The target was RelE, the mRNA-degrading endonuclease of the RelBE toxin-antitoxin system from Actinomycetes.

Target sequence: MSTPEHGHDEEQRQPYTLTLRRPARRALAEELPLEAAIAVGELLSGDLLTSPRRVGKRLYPPLDHLYSARRGEYRILYEINDHTRTVTVASIRHRRDAYHT

Starting nanobody, numbered sequentially along the chain: EVQLLESGGGEVQPGGSLRLSCAASGFTDGNYIMSWYRQAPGKQREWVSIILVIGTAIYAESVKGRFTISRDNAKNTLYLQMSSLRAEDTAVYYCARFEFGRGGRPASLDNLYWGQGTLVTVKP

Predicted starting complex, target first:
Amino acid sequence: MSTPEHGHDEEQRQPYTLTLRRPARRALAEELPLEAAIAVGELLSGDLLTSPRRVGKRLYPPLDHLYSARRGEYRILYEINDHTRTVTVASIRHRRDAYHT
Amino acid sequence: EVQLLESGGGEVQPGGSLRLSCAASGFTDGNYIMSWYRQAPGKQREWVSIILVIGTAIYAESVKGRFTISRDNAKNTLYLQMSSLRAEDTAVYYCARFEFGRGGRPASLDNLYWGQGTLVTVKP
Repeated sequence: MSTPEHGHDEEQRQPYTLTLRRPARRALAEELPLEAAIAVGELLSGDLLTSPRRVGKRLYPPLDHLYSARRGEYRILYEINDHTRTVTVASIRHRRDAYHT
Repeated sequence: EVQLLESGGGEVQPGGSLRLSCAASGFTDGNYIMSWYRQAPGKQREWVSIILVIGTAIYAESVKGRFTISRDNAKNTLYLQMSSLRAEDTAVYYCARFEFGRGGRPASLDNLYWGQGTLVTVKP
């Protein structure tokens, strides 16, 4: 066997697919400072999709369909759909803005 | 070995357009961030535009509405379409690629691979 071992054995457990809702898309493109957008984008394309329940915390009822993860000063709110294997990012907000100040 | 090669620079009149290209080779994965920077004589290198792994394009305020970043993954090529060019756009333009940050570290500008640059001159 001359090819690399199936170093992609995680293919049997496919990563989730990412979807961004408009507030999250707008934050990345227009609102976050460059370094924050890079860092958040790395999370969104990496660990969030391979281990969405590990990288964030489930919120309390009545928002317990949502998870929150942090990268730097920013909070990422997202939903996990195991049926479609989709992570939907609802918003990306500075932690100070999380209280709608 | 990772290599980035910019092309498409040249002289142009104010209000003109140019399309810059950056051919990338030697990369072993497809999860990366590509960007454009520029450096005018006597100034620090400044960020111009970036396209994230997820496809989101972000622009510096000074170029919004005039520049468009895009990527052709099949050709491993990054583009910068520049229009409505102004004298202050005169600079050497650099293509850059970010690597993913290592576990526990945020991504940073310290993890950049750079091209050699291509000169854009907008005549006064």

Every structure and binding effect here was computed, not measured.

## Trial 1: Position 56

For T to V at binder position 56, the model expected binding to rise. This CDR2 residue lay against the target's L28 and A29 both before and after, so trading a hydroxyl for a methyl probably suited that nonpolar patch. The binder's I33 also picked up the target's I38. This became the current lead.

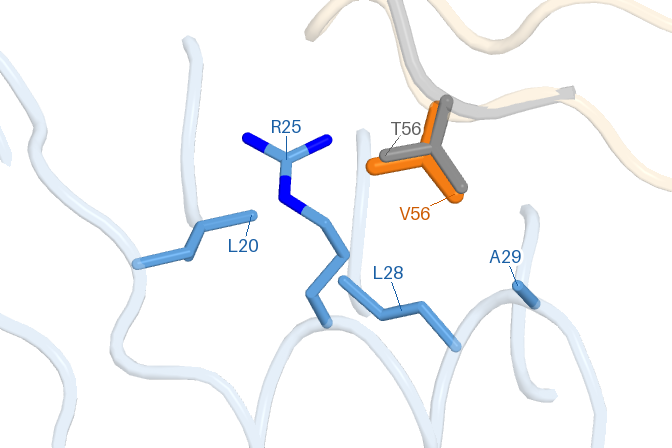
T to V at position 56, with the old side chain gray, the new one orange, and target residues L20, R25, L28 and A29 blue. Here and below, any dashes link polar atoms that lie close in one sampled model; a bond that most other predictions lack is treated as absent in the text.

## Trial 2: Positions 33 and 50

I to V at position 33 with I to W at position 50 was expected to lower affinity sharply. Both isoleucines, in CDR1 and CDR2 respectively, had rested on the target's I38, and the variant could not be placed reliably. Tryptophan may have been too bulky, but the mutations were not separated. Neither was kept.

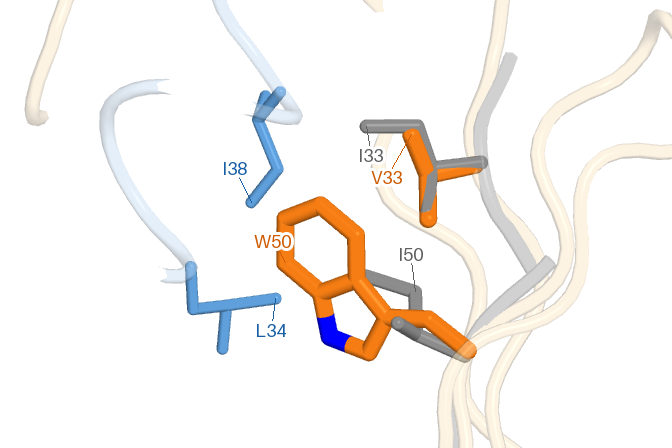
I to V at position 33 and I to W at position 50, laid onto the earlier pose beside target L34 and I38.

## Trial 3: Position 98

For F to L at position 98, the computed call was better. In CDR3, phenylalanine had made no steady target contact, and leucine only grazed the target's I38, which hardly explained the gain. L98 was carried forward.

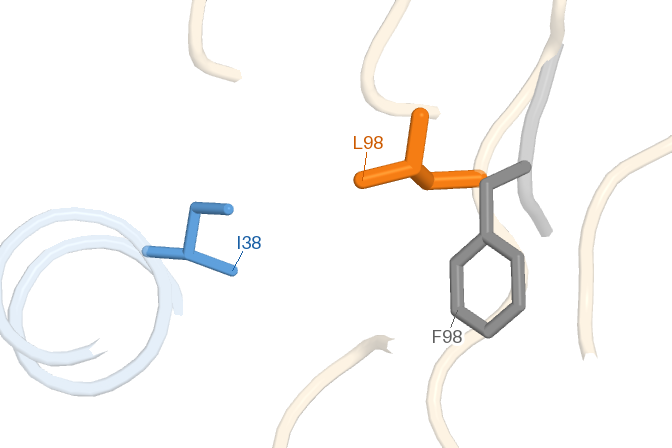
F to L at position 98, with target I38.

## Trial 4: Position 54

Predicted binding after I to L at position 54 was about the same. The CDR2 isoleucine had touched the target's L18, L44 and S45. Leucine met L18, T19 and L20, with a backbone hydrogen bond to R25, and its binder neighbours gained contacts too. A similar hydrophobic side chain apparently allowed a different but comparable fit. The current lead kept I54.

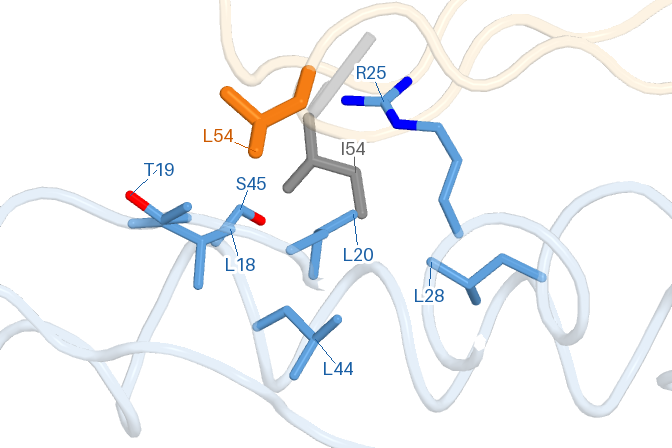
I to L at position 54, with target L18, T19, L20, R25, L44 and S45.

## Trial 5: Positions 33 and 53

Carrying I to W at position 33 and V to Q at position 53, the binder was predicted to be weaker than the current lead. Tryptophan pressed on the target's I38, which isoleucine had only brushed, while glutamine in CDR2 loosened the contact with the target's S45. This trial alone could not assign the loss, and both were dropped.

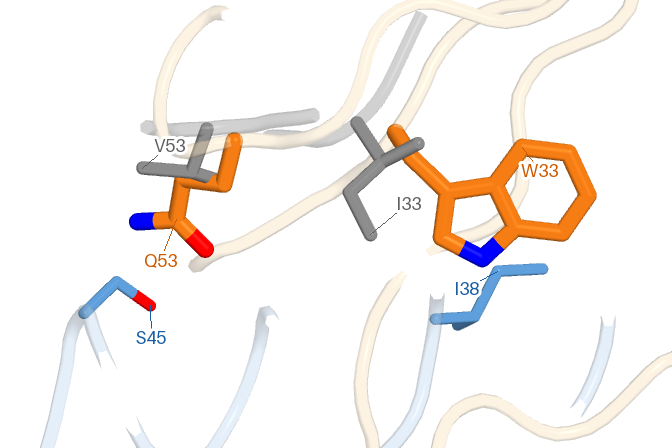
I to W at position 33 and V to Q at position 53, with target I38 and S45.

## Trial 6: Position 54

Swapping I to W at position 54 left a far weaker binder in the model. Tryptophan kept the target's L18, L44 and S45 and added L20 and G41, but the binder's L52 came off the target's I38. The large ring may have displaced the loop, so touching more did not mean fitting better. I54 stayed.

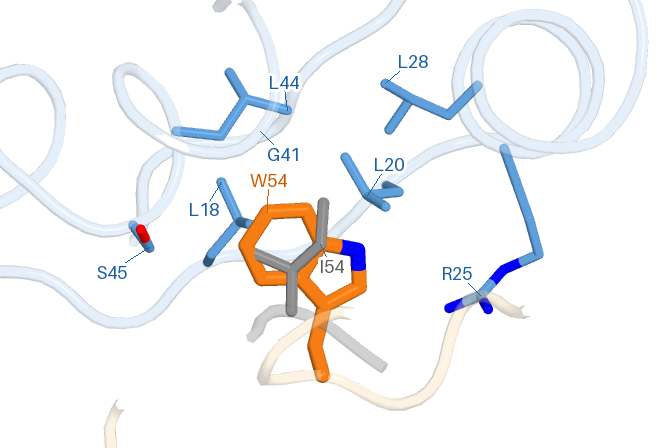
I to W at position 54, with target L18, L20, G41, L44 and S45.

## Trial 7: Positions 98 and 104

For L to K at position 98 with G to I at position 104, the model expected binding to hold. The original CDR3 residues had only skimmed the target's I38 and E42 respectively, and their replacements made no lasting contact. Those light touches seemed dispensable. The current lead was unchanged.

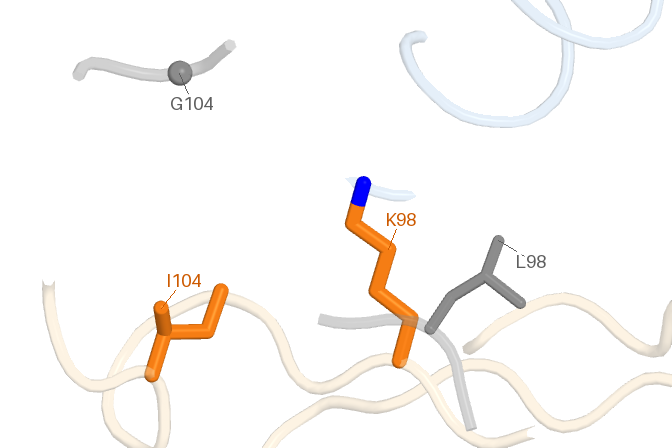
L to K at position 98 and G to I at position 104, with the old binder laid onto the new pose and no target residue near enough to draw.

## Trial 8: Position 50

I to F at position 50 was expected to lower affinity greatly. Isoleucine had sat against the target's I38, and with phenylalanine no trustworthy pose emerged. As the earlier tryptophan had suggested, this spot probably lacked room for an aromatic ring. The mutation was discarded.

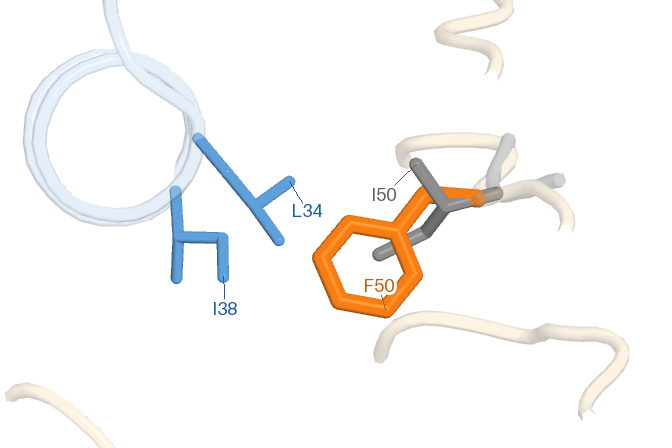
I to F at position 50, with target L34 and I38.

## Trial 9: Position 52

For L to P at position 52, the computed call was far worse. This CDR2 leucine had also leaned on the target's I38, and the variant found no convincing placement. Proline shortens the side chain's reach and constrains the backbone, and either could have mattered. L52 remained.

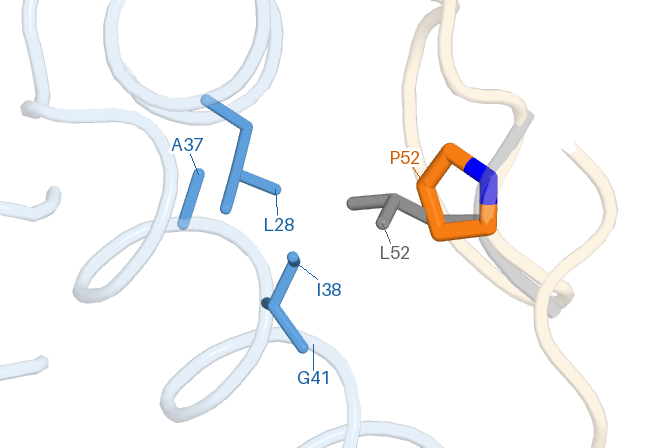
L to P at position 52, laid onto the earlier pose beside target L28, A37, I38 and G41.

## Trial 10: Position 53

Modelled binding after V to Q at position 53 was essentially unchanged. Valine's packing against the target's S45 gave way to a hydrogen bond, apparently an even trade. That pointed to W33, alone or in combination, as the trouble in trial 5. The current lead kept V53.

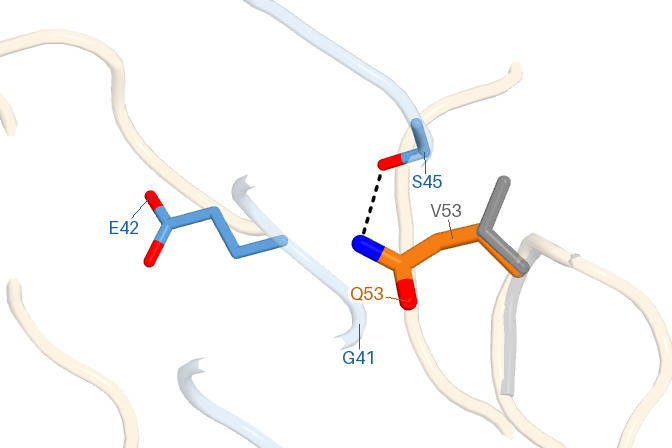
V to Q at position 53, with target G41, E42 and S45.

## Trial 11: Position 100

Carrying F to K at position 100, the binder was predicted to be stronger than the current lead. The CDR3 phenylalanine had lain against the target's E42. Lysine scarcely reached it, but a positive charge plausibly suited that acidic neighbour better. The binder's I58 also gained contact with the target's A29. K100 was carried forward.

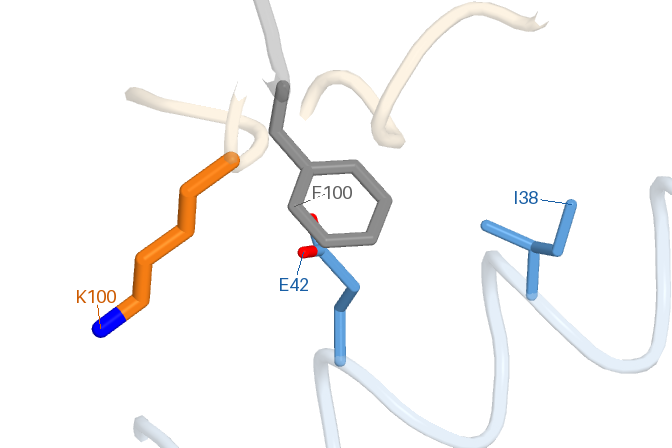
F to K at position 100, with target I38 and E42.

## Trial 12: Position 109

Swapping L to H at position 109 left a weaker predicted binder. This CDR3 leucine had covered L34, E35 and I38 on a target helix, whereas histidine held no steady contact. Lost hydrophobic packing was the likely cost, and L109 stayed.

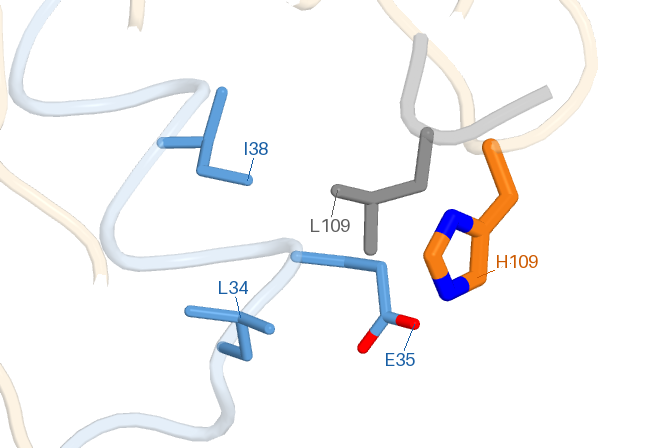
L to H at position 109, with target L34, E35 and I38.

## Trial 13: Positions 100 and 107

For K to F at position 100 with A to S at position 107, the model expected binding to fall steeply. Phenylalanine returned to the target's E42, but position 107 lost its backbone hydrogen bond to that residue. The binder's L109 left the target's L34 and I38 while its P106 met I38, suggesting that CDR3 had shifted. Since the pair also undid an earlier gain, serine could not take all the blame. Neither was kept.

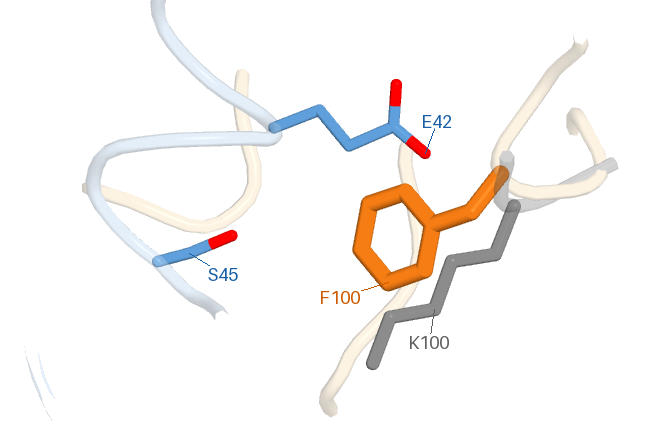
K to F at position 100, with target E42 and S45.

## Trial 14: Position 101

G to M at position 101 was expected to leave affinity intact. The CDR3 glycine's backbone had hydrogen-bonded to the target's E42, and methionine made no stable contact, so that bond appeared expendable. The current lead retained glycine.

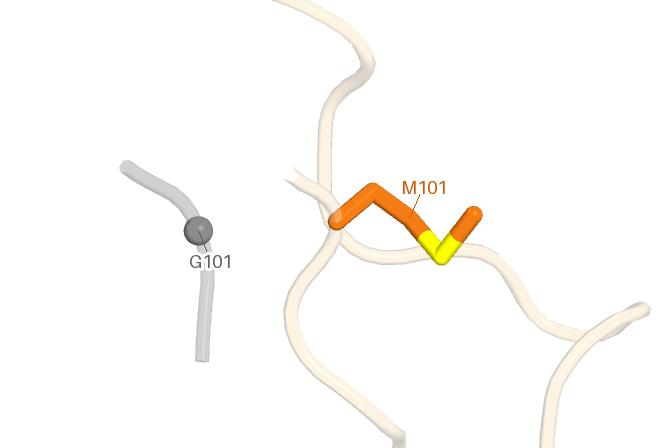
G to M at position 101, with the old binder laid onto the new pose and no target residue near enough to draw.

## Trial 15: Position 54

For I to G at position 54, the computed call was much worse. Packing against the target's L18, L44 and S45 vanished. Glycine made a backbone hydrogen bond to the target's R25, and the binder's L52 and V53 gained contacts, just as with leucine. The difference was probably leucine's hydrophobic side chain. I54 was retained.

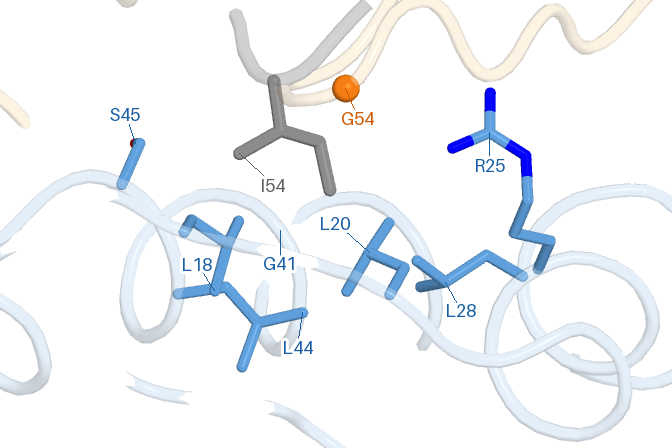
I to G at position 54, with target L18, R25, L44 and S45.

## Trial 16: Position 50

Predicted binding after I to N at position 50 was far weaker. Asparagine touched the target's L34 instead of I38, and the binder's I33 settling onto I38 did not compensate. Taken with the aromatic variants, this suggested a need for both moderate size and hydrophobicity. I50 stayed.

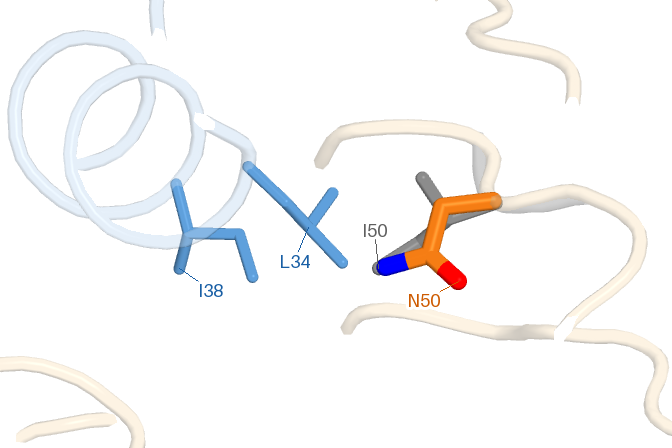
I to N at position 50, with target L34 and I38.

## Trial 17: Positions 29 and 105

Carrying D to F at position 29 and R to Q at position 105, the binder was predicted to be stronger than the current lead. Neither position, in CDR1 and CDR3 respectively, steadily touched the target before or after, and the binder's I58 lost the target's A29. The contacts did not explain the gain, and neither mutation was tested alone. Both were kept.

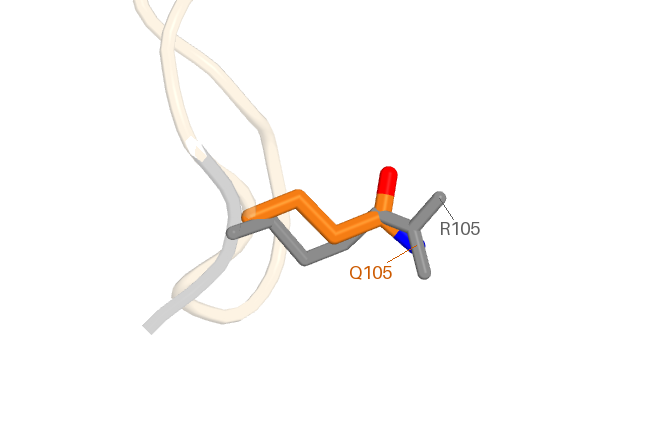
R to Q at position 105, with no target residue near enough to draw.

## What the predictions favored

That last variant was the best overall, with far better predicted binding than the start. It carried V56, L98, K100, F29 and Q105.

Final sequence: EVQLLESGGGEVQPGGSLRLSCAASGFTFGNYIMSWYRQAPGKQREWVSIILVIGVAIYAESVKGRFTISRDNAKNTLYLQMSSLRAEDTAVYYCARLEKGRGGQPASLDNLYWGQGTLVTVKP

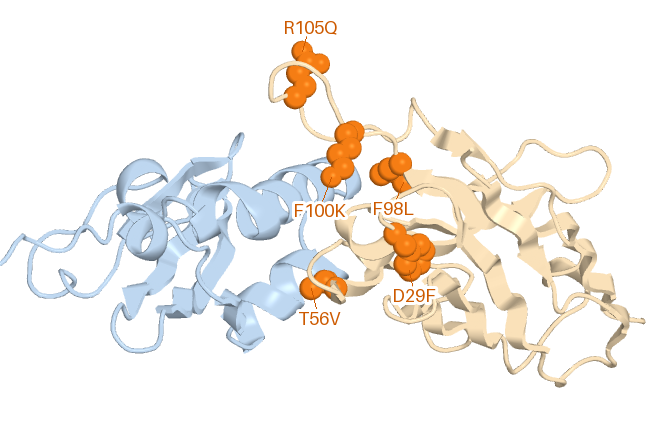
The final complex, with the target pale blue, the binder pale orange, and side chains that differ from the start as orange spheres.

So what did RelE want? The predictions favored medium-sized aliphatic side chains against its helices. The binder's I50, L52 and L109 gathered around the target's I38, while W47, I58 and L109 covered the target's L34. Position 54 favored isoleucine or leucine near the target's L18, and position 56 preferred valine to threonine beside the target's L28 and A29.

Around the target's E42, the model favored lysine over phenylalanine at binder position 100, and the best design preserved the backbone hydrogen bond from its A107. Leucine was preferred to phenylalanine at 98, F29 and Q105 were favored as a pair, and positions 53 and 101 tolerated the replacements tried.

The predictions argued against aromatic residues or asparagine at 50, proline at 52, tryptophan or glycine at 54, histidine at 109, and probably tryptophan at 33.